User: The target is an anti-sigma factor antagonist from Cyanobacteriota, possibly a single domain of it: MEVKEKLQIFRLTGLLDAFSEPTFRKVVSDHIEAGPSHVVLDLSTIDFIDSSGLGALVQVTKLSQNKQGSVQIVTNPRVTQTVKLVRLEKFLHLHNSLAEAIAAADAE

The starting binder is an antibody Fv: VH: QVQLQQSGPRLVRPSQTLSLTCAISGDSVSSTSAIWSWIRQSPSRGLEWLGRTFYRYRWRNDYAVSVKSRITVNPDTSRNQFTLQLNSVTPEDTALYYCARAPFYGIIDTQNPFEYWGQGTLVTVSS VL: QSALTQPASVSGSPGQSITISCTGTSSDIGRYNSVNWYQQHPDKAPKVLLYEVSKRPSGVSSRFSGSKSGNTASLTISGLQAEDQADYHCSSYASEEPQVFGGGTKLTVL

This is the structural model for those sequences.
Amino acid sequence: MEVKEKLQIFRLTGLLDAFSEPTFRKVVSDHIEAGPSHVVLDLSTIDFIDSSGLGALVQVTKLSQNKQGSVQIVTNPRVTQTVKLVRLEKFLHLHNSLAEAIAAADAE
Amino acid sequence: QVQLQQSGPRLVRPSQTLSLTCAISGDSVSSTSAIWSWIRQSPSRGLEWLGRTFYRYRWRNDYAVSVKSRITVNPDTSRNQFTLQLNSVTPEDTALYYCARAPFYGIIDTQNPFEYWGQGTLVTVSS
Amino acid sequence: QSALTQPASVSGSPGQSITISCTGTSSDIGRYNSVNWYQQHPDKAPKVLLYEVSKRPSGVSSRFSGSKSGNTASLTISGLQAEDQADYHCSSYASEEPQVFGGGTKLTVL
């Protein structure tokens, strides 16, 4: 009967910025609250991310951690560059493939 | 409430272009909360997603691998509609064609049920 | 290829429960919680029954429930009624395409 007991996977496309981050944050946060609290965010097809988008990633990561979960992120070169520019690479768990992100989520 | 009204020819000759139109009322084709798709249905293949268009800072398109080389889906903001063009049709393209609207939660694709559907247009491809 | 597999037909009697399966792969149903179910009566467009595996839109009876395990999603209809006789379609997000559909299941109420 249960779909996945441990994790949820979201794929994101387009832009993650000041206009899109409130909807992103609300949807992901609502799903973390309902469970499971381990989440994979696949950003491999994101075209653009700014400081507002990064803030949303931090907020959902903190919410997941408060629920004893984790957030793993599938990145692309643009997302990685932006995360490193603001020195969030040690807080945000970036992976180069979905398989790696799932494996990390399962190890938590 | 959103309503989708389809129009277009019901008979198309092989090698010609199939063109269908979906007029929208109760929403805007440029809504940032919506994704506009074409889906077809045949007895042998069931439902088959063909392609979509939507607006997020620019117009975006995605097409099914099976028709990618032949399909175009375009918005028309002045008439509040969107269109399907499928080039070089064969009898295998004979199907009941639907336009449909799914919600768009910012940038999240994994939660998009098709909540509104057009009435359907049966298109026959034969000589 | 990425098509989801459904039984061609299922049947049941009024008052019974039935289950319709929808089997995909680790690239769609097994990876995402994005399974949708649609009900389609003859000569009508499909109507959303369930989304995100198990969520019901407003106005959909609680007799309809959904789940998934591994690569297989299930739609369960309890308290079967004559008006439940219809075609049922599943769909899912997939790594290669925003939506892939099952072949459809014809439900007959005996």

Where does it sit on the target?

Reply: It is modelled along the target strand carrying I9 and R11, reaching loop residues T13, L15 and D47 and helix residues V27 and H31. Numbering is sequential along each chain, with no antibody scheme. All the structures, and all the verdicts on whether binding rises, falls or holds, are computed rather than measured.

User: VH Y57, in CDR-H2, rests against target L15. Tell me what VH Y57L does to affinity.

Reply: It lowers predicted affinity. No reliable pose emerges, so it is only an inference that a broad ring covers L15 better than a branched side chain.

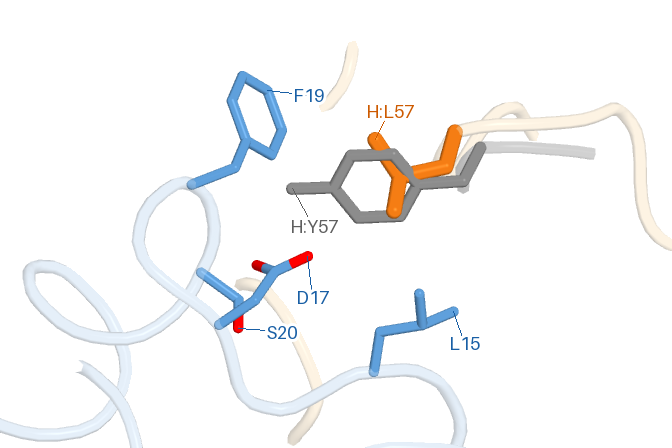
VH Y57L near target L15, D17 and F19, with the old side chain gray, the new one orange and target residues blue. Each close-up shows one of several predicted models, with close polar atoms joined by dashes; the text counts only contacts that most of the models share.

User: VH I108, in CDR-H3, touches target L12 and V27. With VH I108Y, does the binder become less sticky?

Reply: Yes, it is predicted to be less sticky. The new contacts are uncertain, but a bulky ring with a polar tip may not fit this hydrophobic patch.

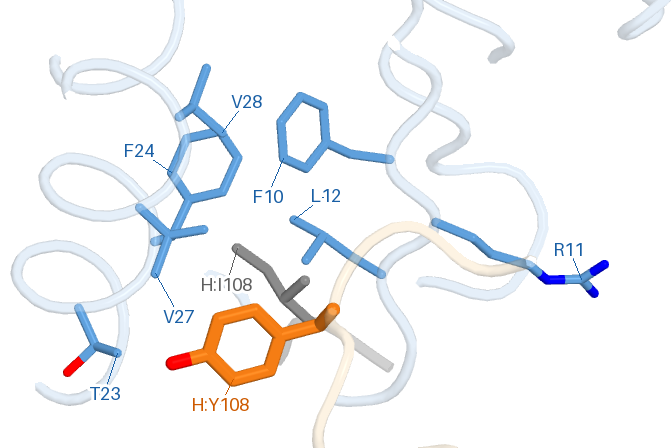
VH I108Y with target L12, F24 and V27.

User: VH R60, in CDR-H2, forms a salt bridge with target D47, and VH D109, in CDR-H3, makes a backbone-to-backbone hydrogen bond with target R11. Is VH R60N + VH D109Q an improvement?

Reply: No, a predicted regression, with no dependable structure. N60 lacks the charge for a salt bridge, but this step cannot assign the loss to either substitution.

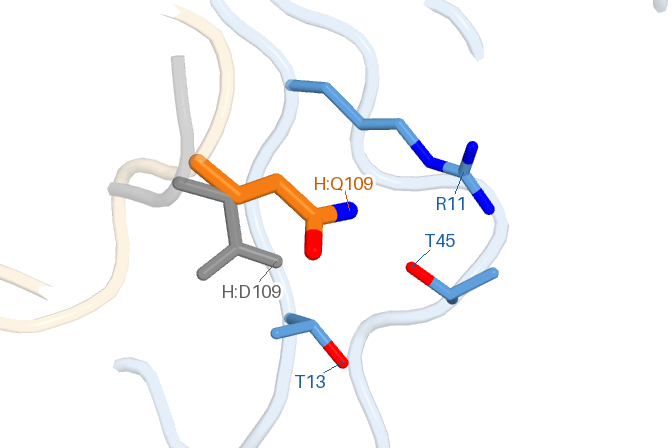
VH D109Q with target R11, T13 and T45.

User: Does VH D109N, at that same backbone contact with target R11, leave binding intact?

Reply: No, it impairs computed binding, and the pose is unresolved. N keeps the backbone and roughly the shape of D, so the negative charge may matter, perhaps because R11 is positive.

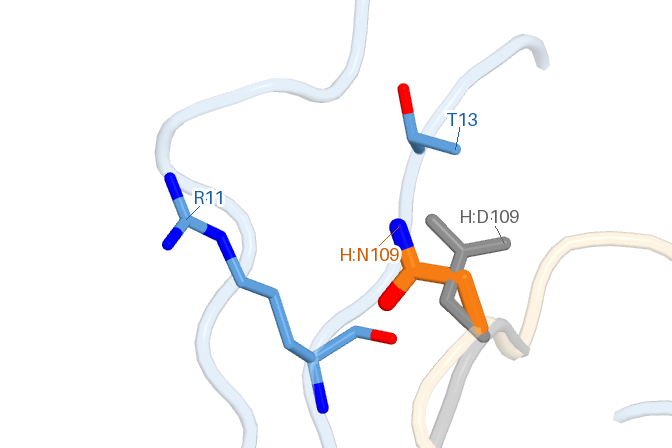
VH D109N beside target R11 and T13.

User: VH Y105, in CDR-H3, only grazes target T23. Is the binder improved by VH Y105A?

Reply: It appears not; predicted binding hardly changes. A105 also just brushes T23, suggesting that the ring contributes little. The parent sequence keeps Y105.

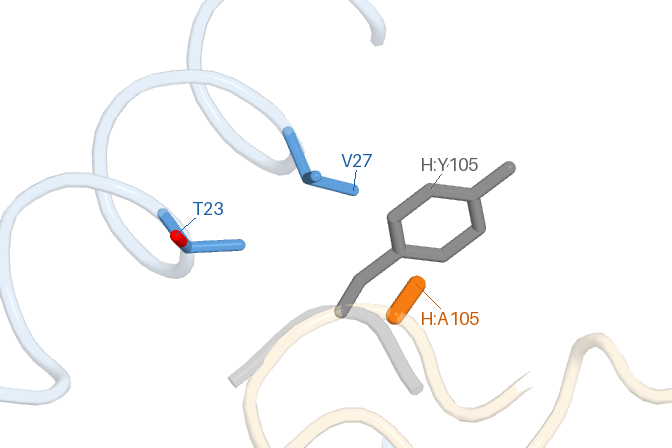
VH Y105A with target T23 and V27.

User: VL E52, in CDR-L2, hydrogen-bonds to target H31, while VH D109 pairs with the backbone of target R11. Would VH D109N + VL E52D strengthen the grip?

Reply: No, it weakens the modelled grip and gives no trustworthy pose. D109N is unfavorable alone, so it could account for the loss.

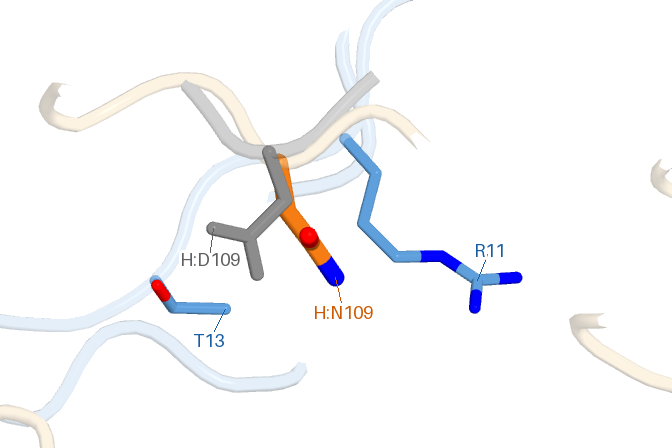
VH D109N, from the paired substitution, with target R11 and T13.

User: Tell me what VL E52D alone, shortening the partner of target H31, does to affinity.

Reply: It leaves predicted affinity about the same. D52 has no lasting target contact, but VH I108 now meets target F10, and VL N33 hydrogen-bonds to the backbone of target L7. These gains may offset the lost bond. The starting design remains the parent sequence.

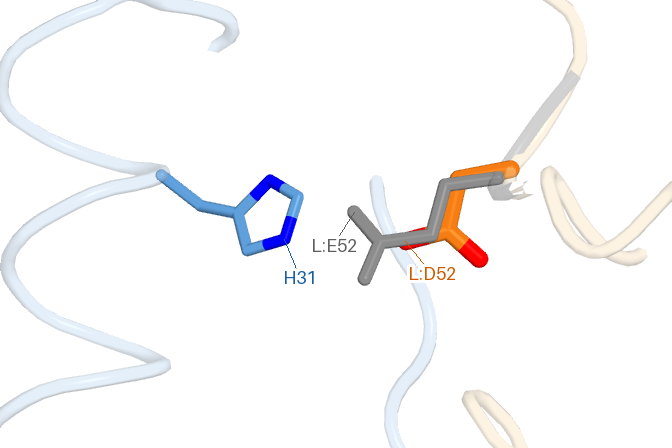
VL E52D with target H31.

User: VH I108 lies against target L12 and V27, and VL R31, in CDR-L1, against target I9. With VH I108V + VL R31L, does the binder become less sticky?

Reply: No, it is predicted to become stickier, and both substitutions enter the parent sequence. V108 keeps its partners and adds target F10 and F24, while L31 touches target I9 and I102. Compact nonpolar side chains plausibly suit both hydrophobic patches, though this step does not separate their effects.

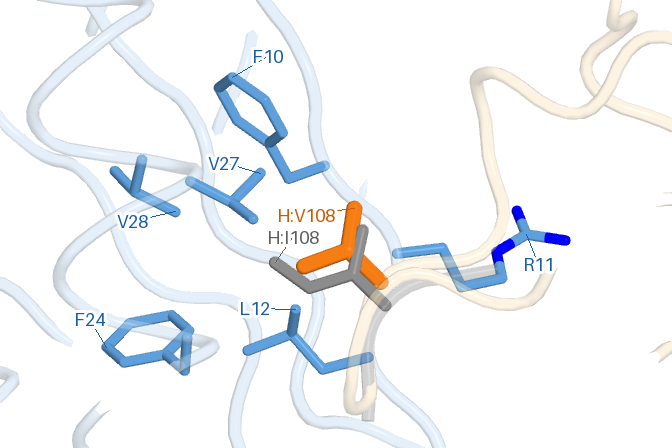
VH I108V among target F10, L12, F24 and V27.

User: VH I107, in CDR-H3, now contacts target L12, L16 and F24, and its backbone hydrogen-bonds to that of target T13. Does VH I107V represent an improvement?

Reply: Yes, a predicted improvement, and it is carried forward. V107 retains those interactions and also nestles against target T13, L15 and I46. VH F104 and VH D109 gain contact with target T13, and VH Q111 with target F10, while VH R60 loses T13 and VL L31 loses target I102. The smaller side chain may let the loop settle closer.

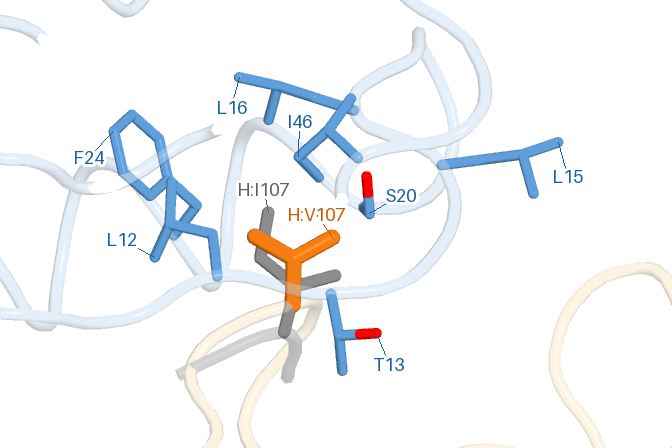
VH I107V among target L12, T13, L15, L16, F24 and I46.

User: VH F104, in CDR-H3, now leans on target T13. Does VH F104Y leave binding intact?

Reply: No, it severely impairs predicted binding. The complex cannot be placed with confidence, but the added hydroxyl may lack room or be buried without a partner.

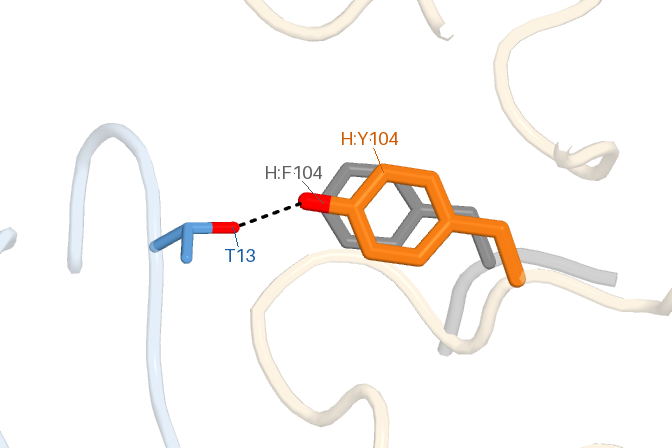
VH F104Y beside target T13.

User: VL S95, in CDR-L3, hydrogen-bonds through its backbone to target R11. Is the binder improved by VL S95V?

Reply: It appears so in the predictions, and V95 joins the parent sequence. The same backbone bond persists, so the contacts do not explain the gain.

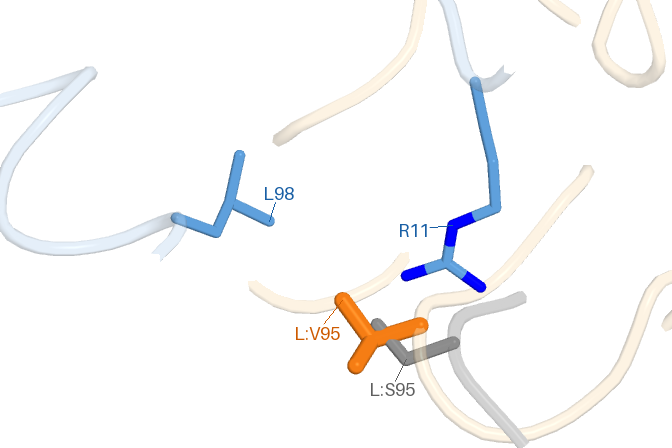
VL S95V with target R11 and L98.

User: VL L31 touches target I9. Would VL L31R, restoring the starting residue, strengthen the grip?

Reply: No, it greatly weakens the computed grip. R31 reaches target L7 as well as I9, but VL V95 loses its bond to target R11. A charge probably suits this nonpolar patch poorly. This supports L31 in its own right, at least in the current parent sequence.

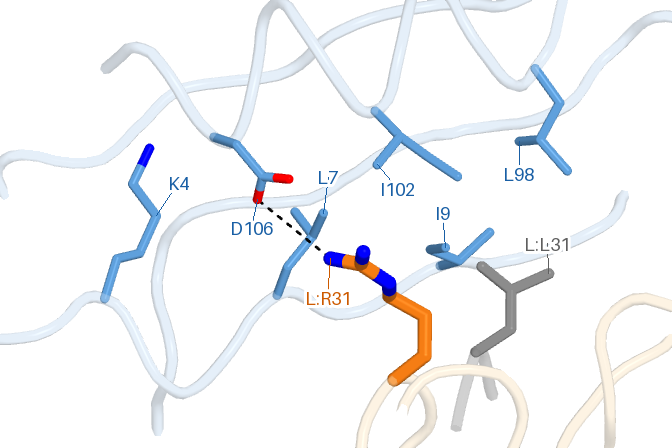
VL L31R with target L7, I9 and I102.

User: VH D109 pairs with the backbone of target R11 and rests on target T13. Tell me what VH D109E does to affinity.

Reply: It lowers expected affinity. E109 keeps the backbone bond, lies against R11 and hydrogen-bonds to T13. Other contacts appear, including a hydrogen bond from VL Y93 to R11, but VH F104 loses T13. Since N also fares worse here, the position seems to need both the charge and the short reach of D.

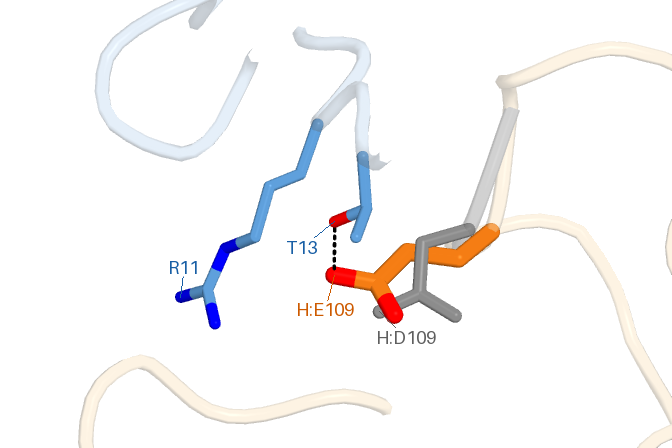
VH D109E with target R11 and T13.

User: VL Y32, in CDR-L1, sits against target I9 and hydrogen-bonds to target R11. With VL Y32F, does the binder become less sticky?

Reply: Yes, it is predicted to be far less sticky. F32 still touches I9, but the bond to R11 disappears, as does the contact between VH D109 and target T13. The hydroxyl probably helps hold R11 in place.

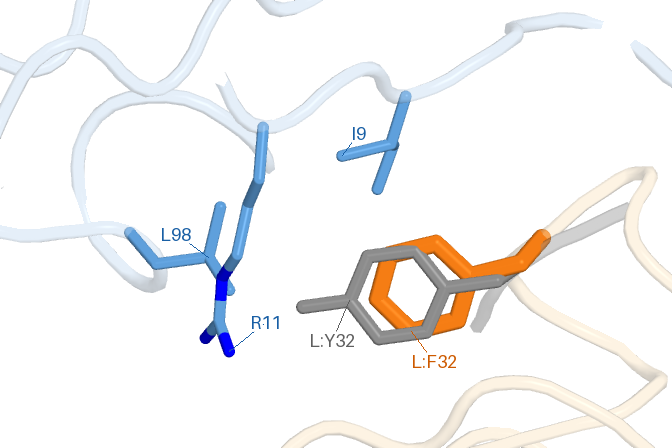
VL Y32F with target I9, R11 and L98.

User: VH R56, in CDR-H2, only skims target G14, L15, D17, F19 and S20. Is VH R56K an improvement?

Reply: No, a large predicted regression. K56 lightly brushes target G14 and D47. VH Y57 gains contact with D47 and VH R60 with target T13, but VH D109 leaves T13 and VL V95 loses its bond to target R11. With the charge unchanged, the broad guanidinium group of R may be what keeps the interface aligned.

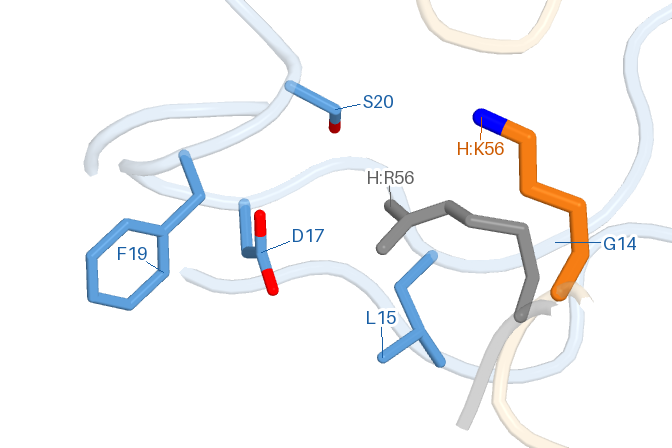
VH R56K near target G14, L15, D17, F19 and S20.

User: Which design comes out best overall?

Reply: The one carrying VH I107V + VH I108V + VL R31L + VL S95V: VH: QVQLQQSGPRLVRPSQTLSLTCAISGDSVSSTSAIWSWIRQSPSRGLEWLGRTFYRYRWRNDYAVSVKSRITVNPDTSRNQFTLQLNSVTPEDTALYYCARAPFYGVVDTQNPFEYWGQGTLVTVSS VL: QSALTQPASVSGSPGQSITISCTGTSSDIGLYNSVNWYQQHPDKAPKVLLYEVSKRPSGVSSRFSGSKSGNTASLTISGLQAEDQADYHCSSYAVEEPQVFGGGTKLTVL

Its predicted binding is far better than that of the starting design, and its interface is modelled with moderate confidence.

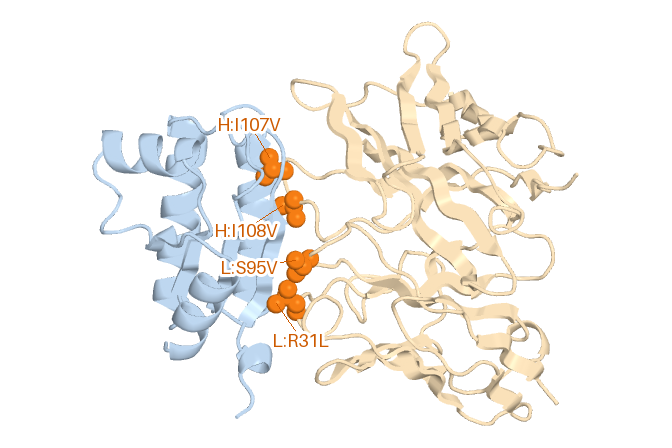
The final complex, with the target pale blue, the binder pale orange and side chains that differ from the start as orange spheres.

User: What does this target want from a binder?

Reply: The predictions favor compact hydrophobic side chains at VH 107 and 108, against the patch around target L12, although V108 is supported only as part of a pair. Alongside them, the backbones of VH V107 and VH D109 pair with target T13 and R11, and the short, acidic D is preferred at 109. In VL, they favor nonpolar L31 on target I9, Y32 with its hydroxyl on target R11, and V95. In CDR-H2, they favor keeping VH R56 and aromatic VH Y57, with VH R58 and VH R60 bridging to target D47, though neither bridge is tested alone.

VH 105 tolerates A and VL 52 tolerates D. The predictions argue against a bulky ring at VH 108, and most strongly against a hydroxyl on VH F104, R at VL 31, F at VL 32 and K at VH 56. Even conservative substitutions can be costly here, and extra contacts alone do not ensure better predicted binding.